Client: My target is the bacterial small ribosomal subunit protein bS20: MANTLSAERRMRKSARRHQRNKAVRSRLKTLQKRFLASVQQGKKDEAAAALRTMQSALDKAVKSGVIQKATASRKKSRLSVKLASLK

The starting design is a 90-residue minibinder: QVERMERYIERVARNPNPSPAELRRLASMKQQLWALIQQLDDEEDEREEAREEGEEGEESEEEEEARRRRDRLYYRALDMIVQINSILNQ

In silico complex, binder last:
Amino acid sequence: MANTLSAERRMRKSARRHQRNKAVRSRLKTLQKRFLASVQQGKKDEAAAALRTMQSALDKAVKSGVIQKATASRKKSRLSVKLASLK
Amino acid sequence: QVERMERYIERVARNPNPSPAELRRLASMKQQLWALIQQLDDEEDEREEAREEGEEGEESEEEEEARRRRDRLYYRALDMIVQINSILNQ
């Protein structure tokens, strides 16, 4: 009986973490889309501002354990190269 | 195909006076390249999310090679966009 109650608690905790992580990832995708639109439209200043927002969100996601630091570093590198393509 | 686009971009780059039709085709290719880059980003995000939700595991040699191939394609597409922008901004 105790194992069953403990399993139910672990499932609820896992579900809450999954939902929070999903929300963070969804916001990251939204920020990325906004950045890419600015790059594709050639709006350099707007793209630079969006890049700073995205980088901050990635750092926050690492601190909260949603994504790994190596993943965030790779994404930051790809974003920077895309901004540089405006030249 | 990317190789065909790359050859075309290089050919037009050697032409000091590209035609309006050539310039329009380059703009269309730029759109296609951005779409490819977005697709590659989305697929990589899905792989990373699956890896982070599953137990941590070592990447196989086949998986690493596939990732390097995807990276080469990704940055080649970006280089082509830079080349197109250079031609279109003249």

How does it sit?

Consultant: Its second and third helices lie against a largely helical, positively charged face of the target. Acidic binder side chains meet arginines and lysines there, while nonpolar and aromatic ones lie near the target's Val39, Val81 and Ser85. All structures and outcomes here are computed, with no experimental confirmation. Each mutation is compared with the reference, the best design so far.

Client: True or false: Ile37Leu would cost the binder some of its binding.

Consultant: True, binding is predicted to drop. Ile37, on the second helix, only grazes the target's Lys82, and leucine makes no lasting contact. Farther off, the binder's Glu52 loses its hydrogen bond to the target's Thr71. Moving the side chain's branch point may subtly shift how the helix sits.

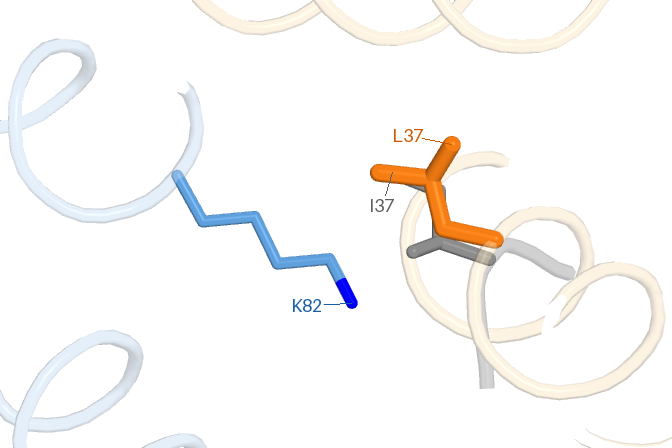
Ile37Leu beside the target's Lys82, with the old side chain gray, the new one orange and target residues blue. Each close-up shows one of several predicted models, with close polar atoms joined by dashes; the text goes by what most predictions agree on, which may be fewer bonds.

Client: How does Asn85His change affinity?

Consultant: It probably lowers it. Asn85, on the third helix, hydrogen-bonds to the backbone of the target's Ser85. Histidine merely brushes that serine and neighboring Leu86, so its ring seems a poor substitute for the compact amide.

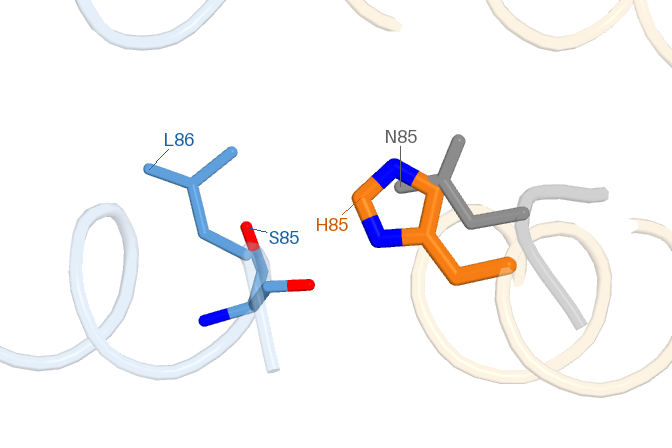
Asn85His with the target's Ser85 and Leu86.

Client: With Glu44Asp, does the binder become less sticky?

Consultant: No, it is predicted to become stickier, and this becomes the reference. Glu44, on the second helix, forms a salt bridge with the target's Arg74. Aspartate keeps it and also pairs with and rests against the target's Arg78. The shorter side chain apparently places the same charge better between the arginines.

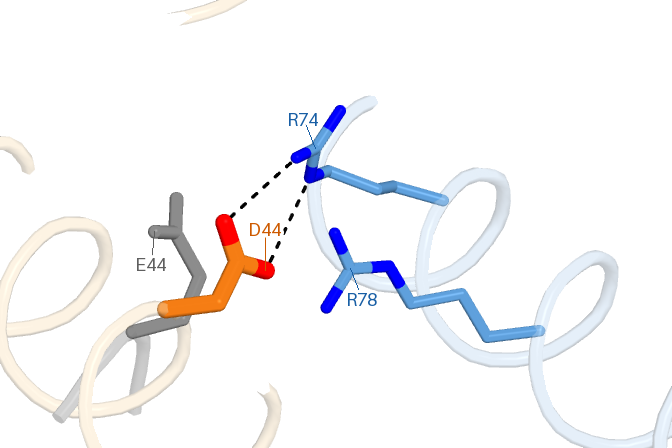
Glu44Asp with the target's Arg74 and Arg78.

Client: Is Arg51Leu an upgrade?

Consultant: No, the prediction is a large downgrade. In the reference, Arg51 on the second helix hydrogen-bonds to the target's Gln68 and Thr71. Leucine is shorter, has no side-chain donor and loses touch with the target, which likely explains the drop.

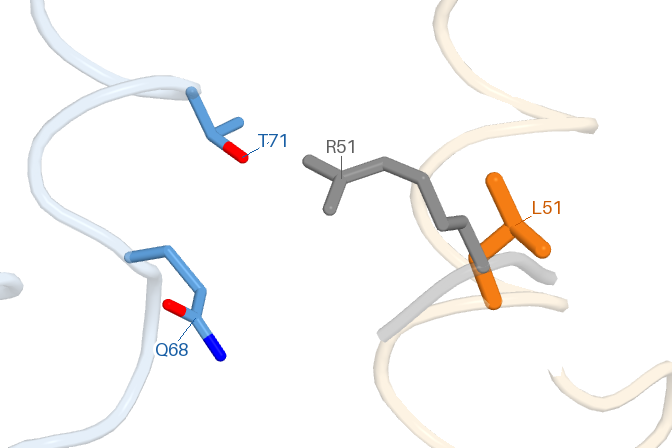
Arg51Leu with the target's Gln68 and Thr71.

Client: Does Glu52Asn give the target a stronger partner than the reference?

Consultant: No, an equivalent one in the model, so Glu52 stays. Asparagine gives up the salt bridge to the target's Arg25, but still lies against Ile67 and Gln68 and hydrogen-bonds to Thr71 and the Gln68 backbone. The binder's adjacent Glu53 pairs with Arg25 instead, which may compensate.

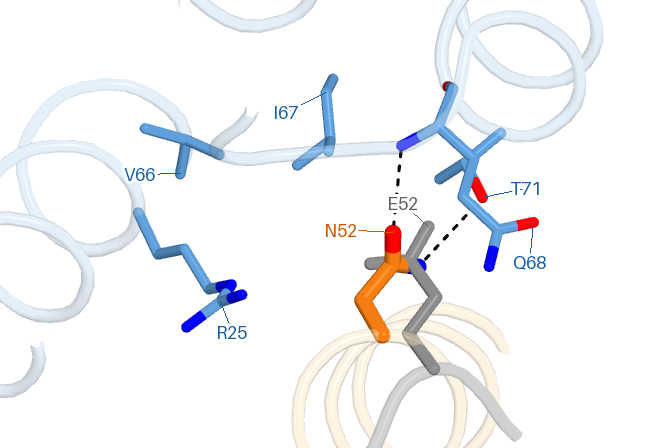
Glu52Asn with the target's Arg25, Val66, Ile67, Gln68 and Thr71.

Client: Before I put Ile81Val on the order sheet, does it hurt binding?

Consultant: No, it is predicted to be essentially neutral, and the reference stands. Ile81, on the third helix, only skims the target's Ser85. The smaller valine drops that contact, which seems to contribute little.

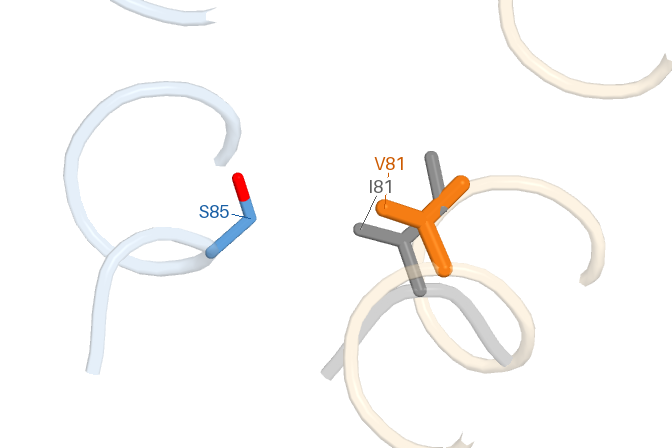
Ile81Val near the target's Ser85.

Client: True or false: Asp44Met would cost some binding.

Consultant: True, the model expects a loss. Methionine still leans on the target's Arg78, but cannot form aspartate's salt bridges with it and Arg74. The binder's Asp45 and Glu48 pick up pairings with these arginines, apparently without making up the difference. That suggests position 44 needs a charge as well as a good fit.

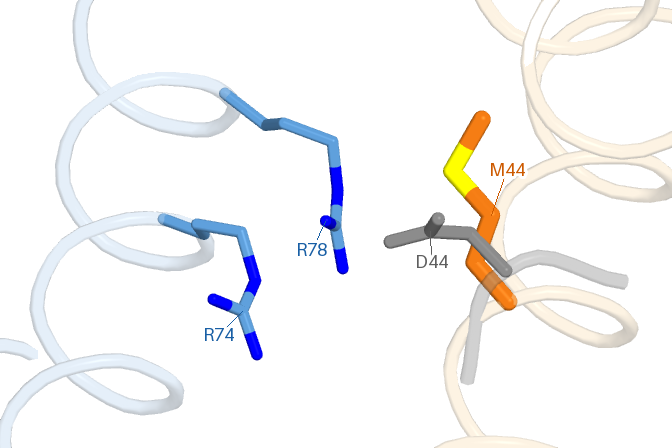
Asp44Met with the target's Arg74 and Arg78.

Client: What does Tyr74Phe do to affinity?

Consultant: It probably leaves it about unchanged, so tyrosine stays. The binder's Tyr74, on the third helix, lies against the target's Arg78 and hydrogen-bonds to Lys82. Phenylalanine loses that bond but rests against both residues, so the hydroxyl looks dispensable.

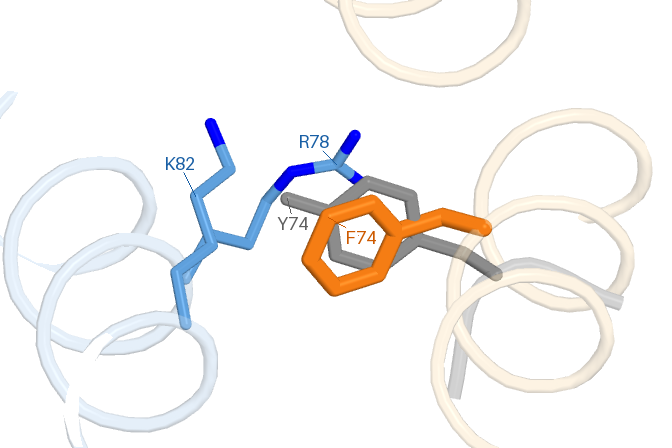
Tyr74Phe with the target's Arg78 and Lys82.

Client: Is the Asp71Ala variant less sticky?

Consultant: Yes, less sticky by prediction. Asp71 pairs with the target's Arg74 and Arg78 from the third helix, whereas alanine hardly reaches Arg78. The binder's Asp44 also loses its bridge to Arg74, hinting that these aspartates hold the arginines in place together.

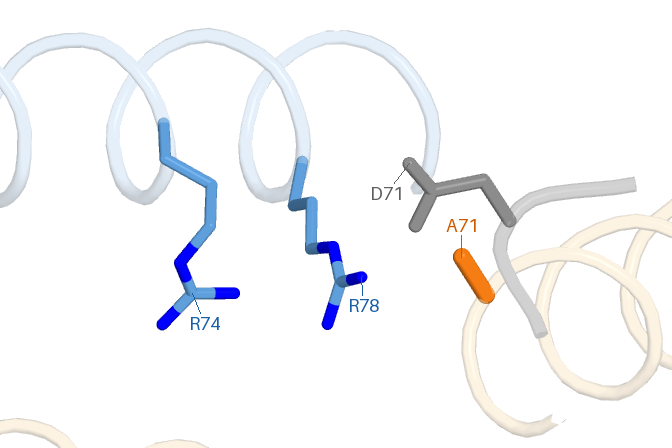
Asp71Ala with the target's Arg74 and Arg78.

Client: Would Tyr74Lys be an upgrade?

Consultant: No, a computed downgrade. The ring that lay against the target's Arg78 gives way to a positive charge close to it, and the hydrogen bond to Lys82 goes. The binder's Asp44 also loses its salt bridges. Repulsion and the missing ring probably both contribute.

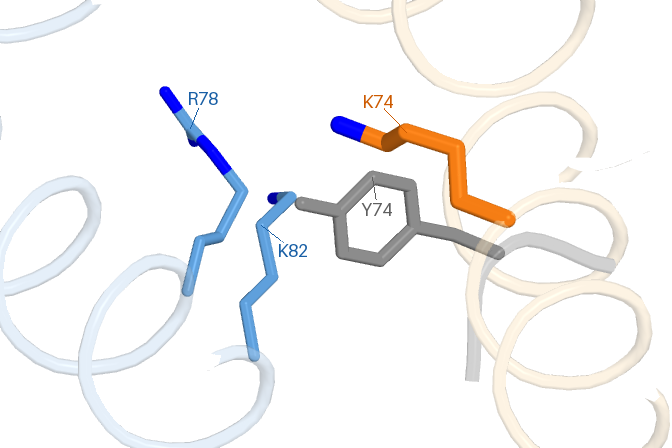
Tyr74Lys with the target's Arg78 and Lys82.

Client: Could you check whether Val82Arg makes a stronger partner?

Consultant: It does in the prediction, and it joins Asp44 in the new reference. Valine and arginine both rest against the target's Ser85 from the third helix. A salt bridge appears between the binder's Glu53 and the target's Arg25, but at the far end of the interface, so the contacts don't clearly explain the gain.

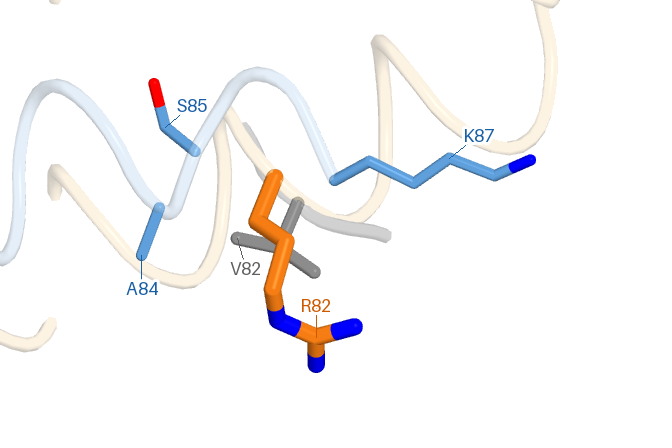
Val82Arg with the target's Ala84, Ser85 and Lys87.

Client: Before I order Ser86Arg, does it hurt binding?

Consultant: No, the expected effect is about neutral, and it isn't carried forward. Ser86, near the end of the third helix, has no stable contact with the target, and arginine only grazes the target's Lys87. The binder's Glu53 loses its bridge to the target's Arg25 at no clear cost, so that bridge is a doubtful explanation for the previous round.

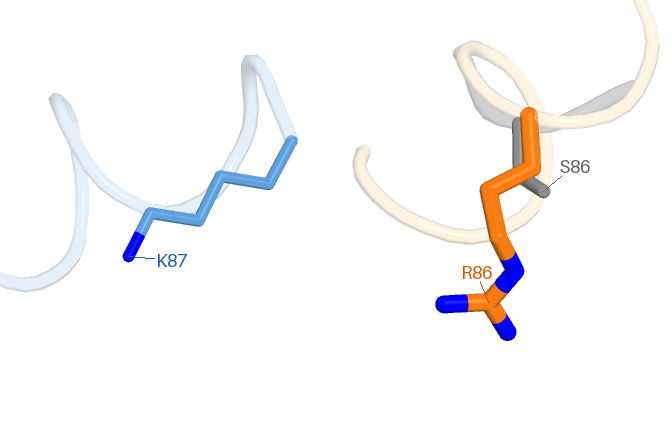
Ser86Arg near the target's Lys87.

Client: True or false: Tyr75Lys would weaken binding.

Consultant: True, and the predicted loss is large. Tyr75, on the third helix, covers the target's Val81, while lysine finds no lasting contact. The mutation likely exposes a hydrophobic patch while adding positive charge near an already basic surface.

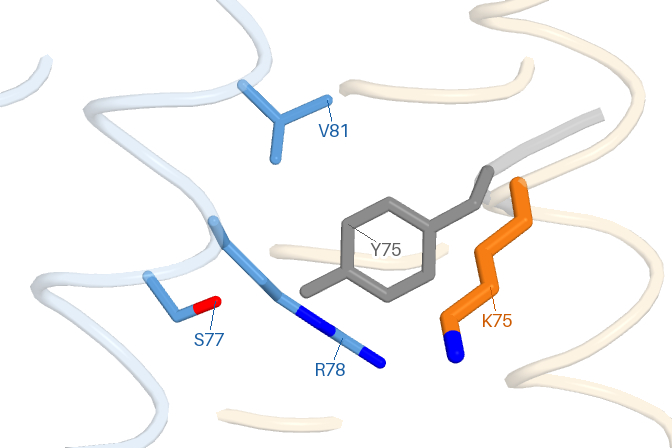
Tyr75Lys with the target's Ser77, Arg78 and Val81.

Client: How does Tyr74Ala affect affinity?

Consultant: It probably lowers it sharply. Alanine reaches neither Arg78 nor Lys82 on the target, and the binder's Trp34 and Asp44 stop nestling against Lys82 and Arg78, respectively. With phenylalanine tolerated and lysine unfavorable, the aromatic ring appears to be what counts, perhaps by supporting those long target side chains.

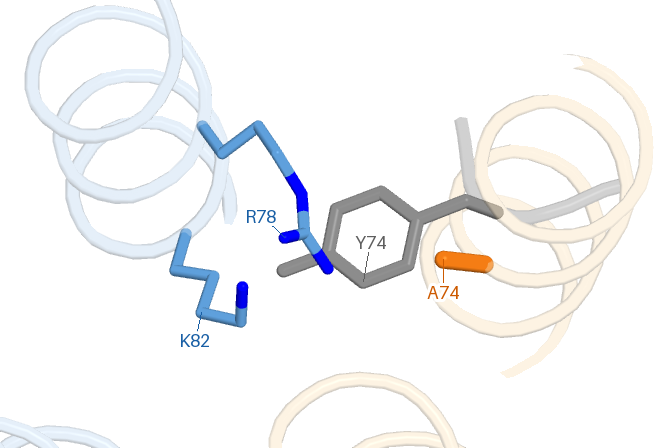
Tyr74Ala with the target's Arg78 and Lys82.

Client: Does Asp41Ser make the binder less sticky?

Consultant: Yes, it is predicted to be far less sticky. Asp41, on the second helix, forms salt bridges with the target's Arg78 and Lys82. With serine, the model cannot settle on a reliable arrangement of the complex, so no new contacts can be described. Losing the charge is a plausible cause.

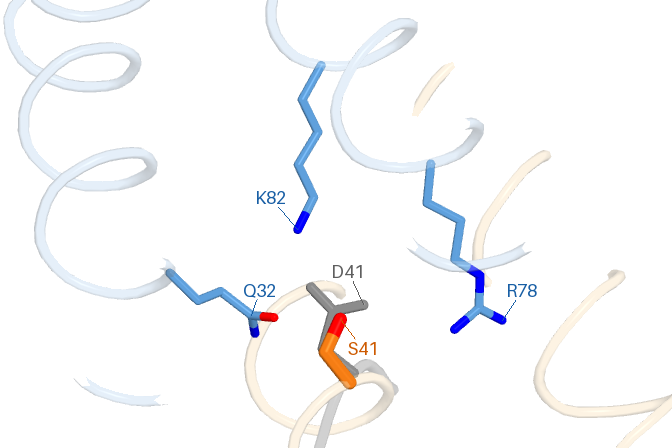
Asp41Ser with the target's Gln32, Arg78 and Lys82.

Client: And is Asp41Thr an upgrade?

Consultant: No, it is modelled as a large downgrade. Threonine makes only glancing contact with the target's Gln32, Arg78 and Lys82, and the salt bridges vanish. New hydrogen bonds elsewhere, including one from the binder's Asp45 to the target's Gln32, don't rescue it. Taken with serine, this suggests a hydroxyl cannot replace the carboxylate.

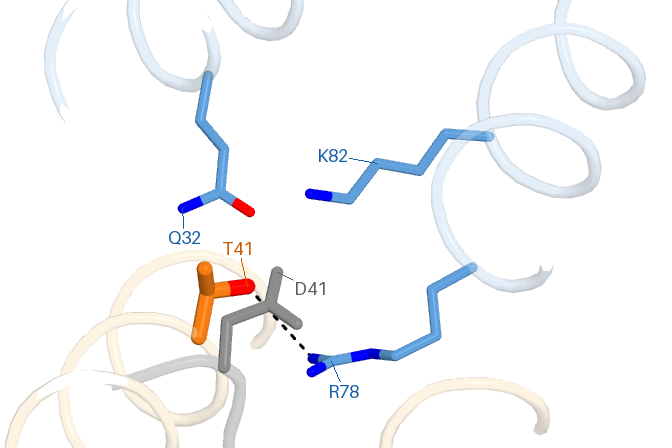
Asp41Thr with the target's Gln32, Arg78 and Lys82.

Client: Which design comes out best overall?

Consultant: Glu44Asp/Val82Arg, which is predicted to bind far better than the start and has a confidently modelled interface: QVERMERYIERVARNPNPSPAELRRLASMKQQLWALIQQLDDEDDEREEAREEGEEGEESEEEEEARRRRDRLYYRALDMIRQINSILNQ

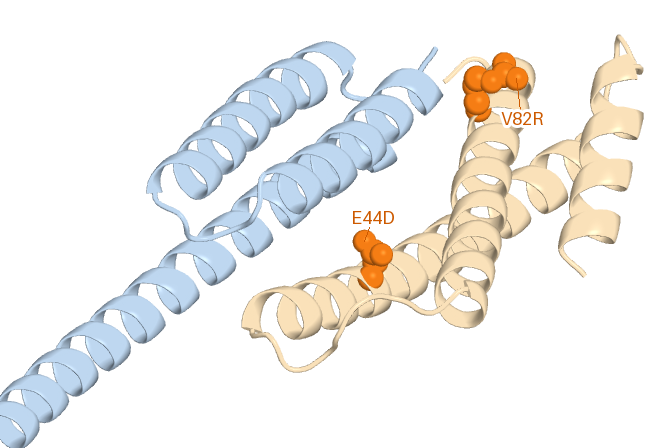
The final complex, with the target pale blue, the binder pale orange and the changed side chains, Asp44 and Arg82, as orange spheres.

Client: So what does this target want from a binder?

Consultant: The predictions favor acidic side chains around the target's Arg74, Arg78 and Lys82, supplied by the binder's Asp41, Asp44 and Asp71. Reach matters too, with aspartate preferred to glutamate at 44. They also favor an aromatic ring at binder position 74, either tyrosine or phenylalanine, and Tyr75 over the target's Val81.

Toward the ends of the interface, they favor hydrogen bonding from the binder's Arg51 to the target's Gln68 and Thr71, and from Asn85 to the target's Ser85 backbone. Arginine at binder position 82 and isoleucine over leucine at 37 are preferred for less clear reasons, while positions 52, 81 and 86 tolerate the mutations tried.

Avoid neutralizing the central aspartates, removing the hydrogen-bonding groups at 51 and 85, or trading the aromatic rings for lysine or, at 74, alanine. Positive charge is predicted to suit some peripheral positions, but not the one beside the target's Arg78.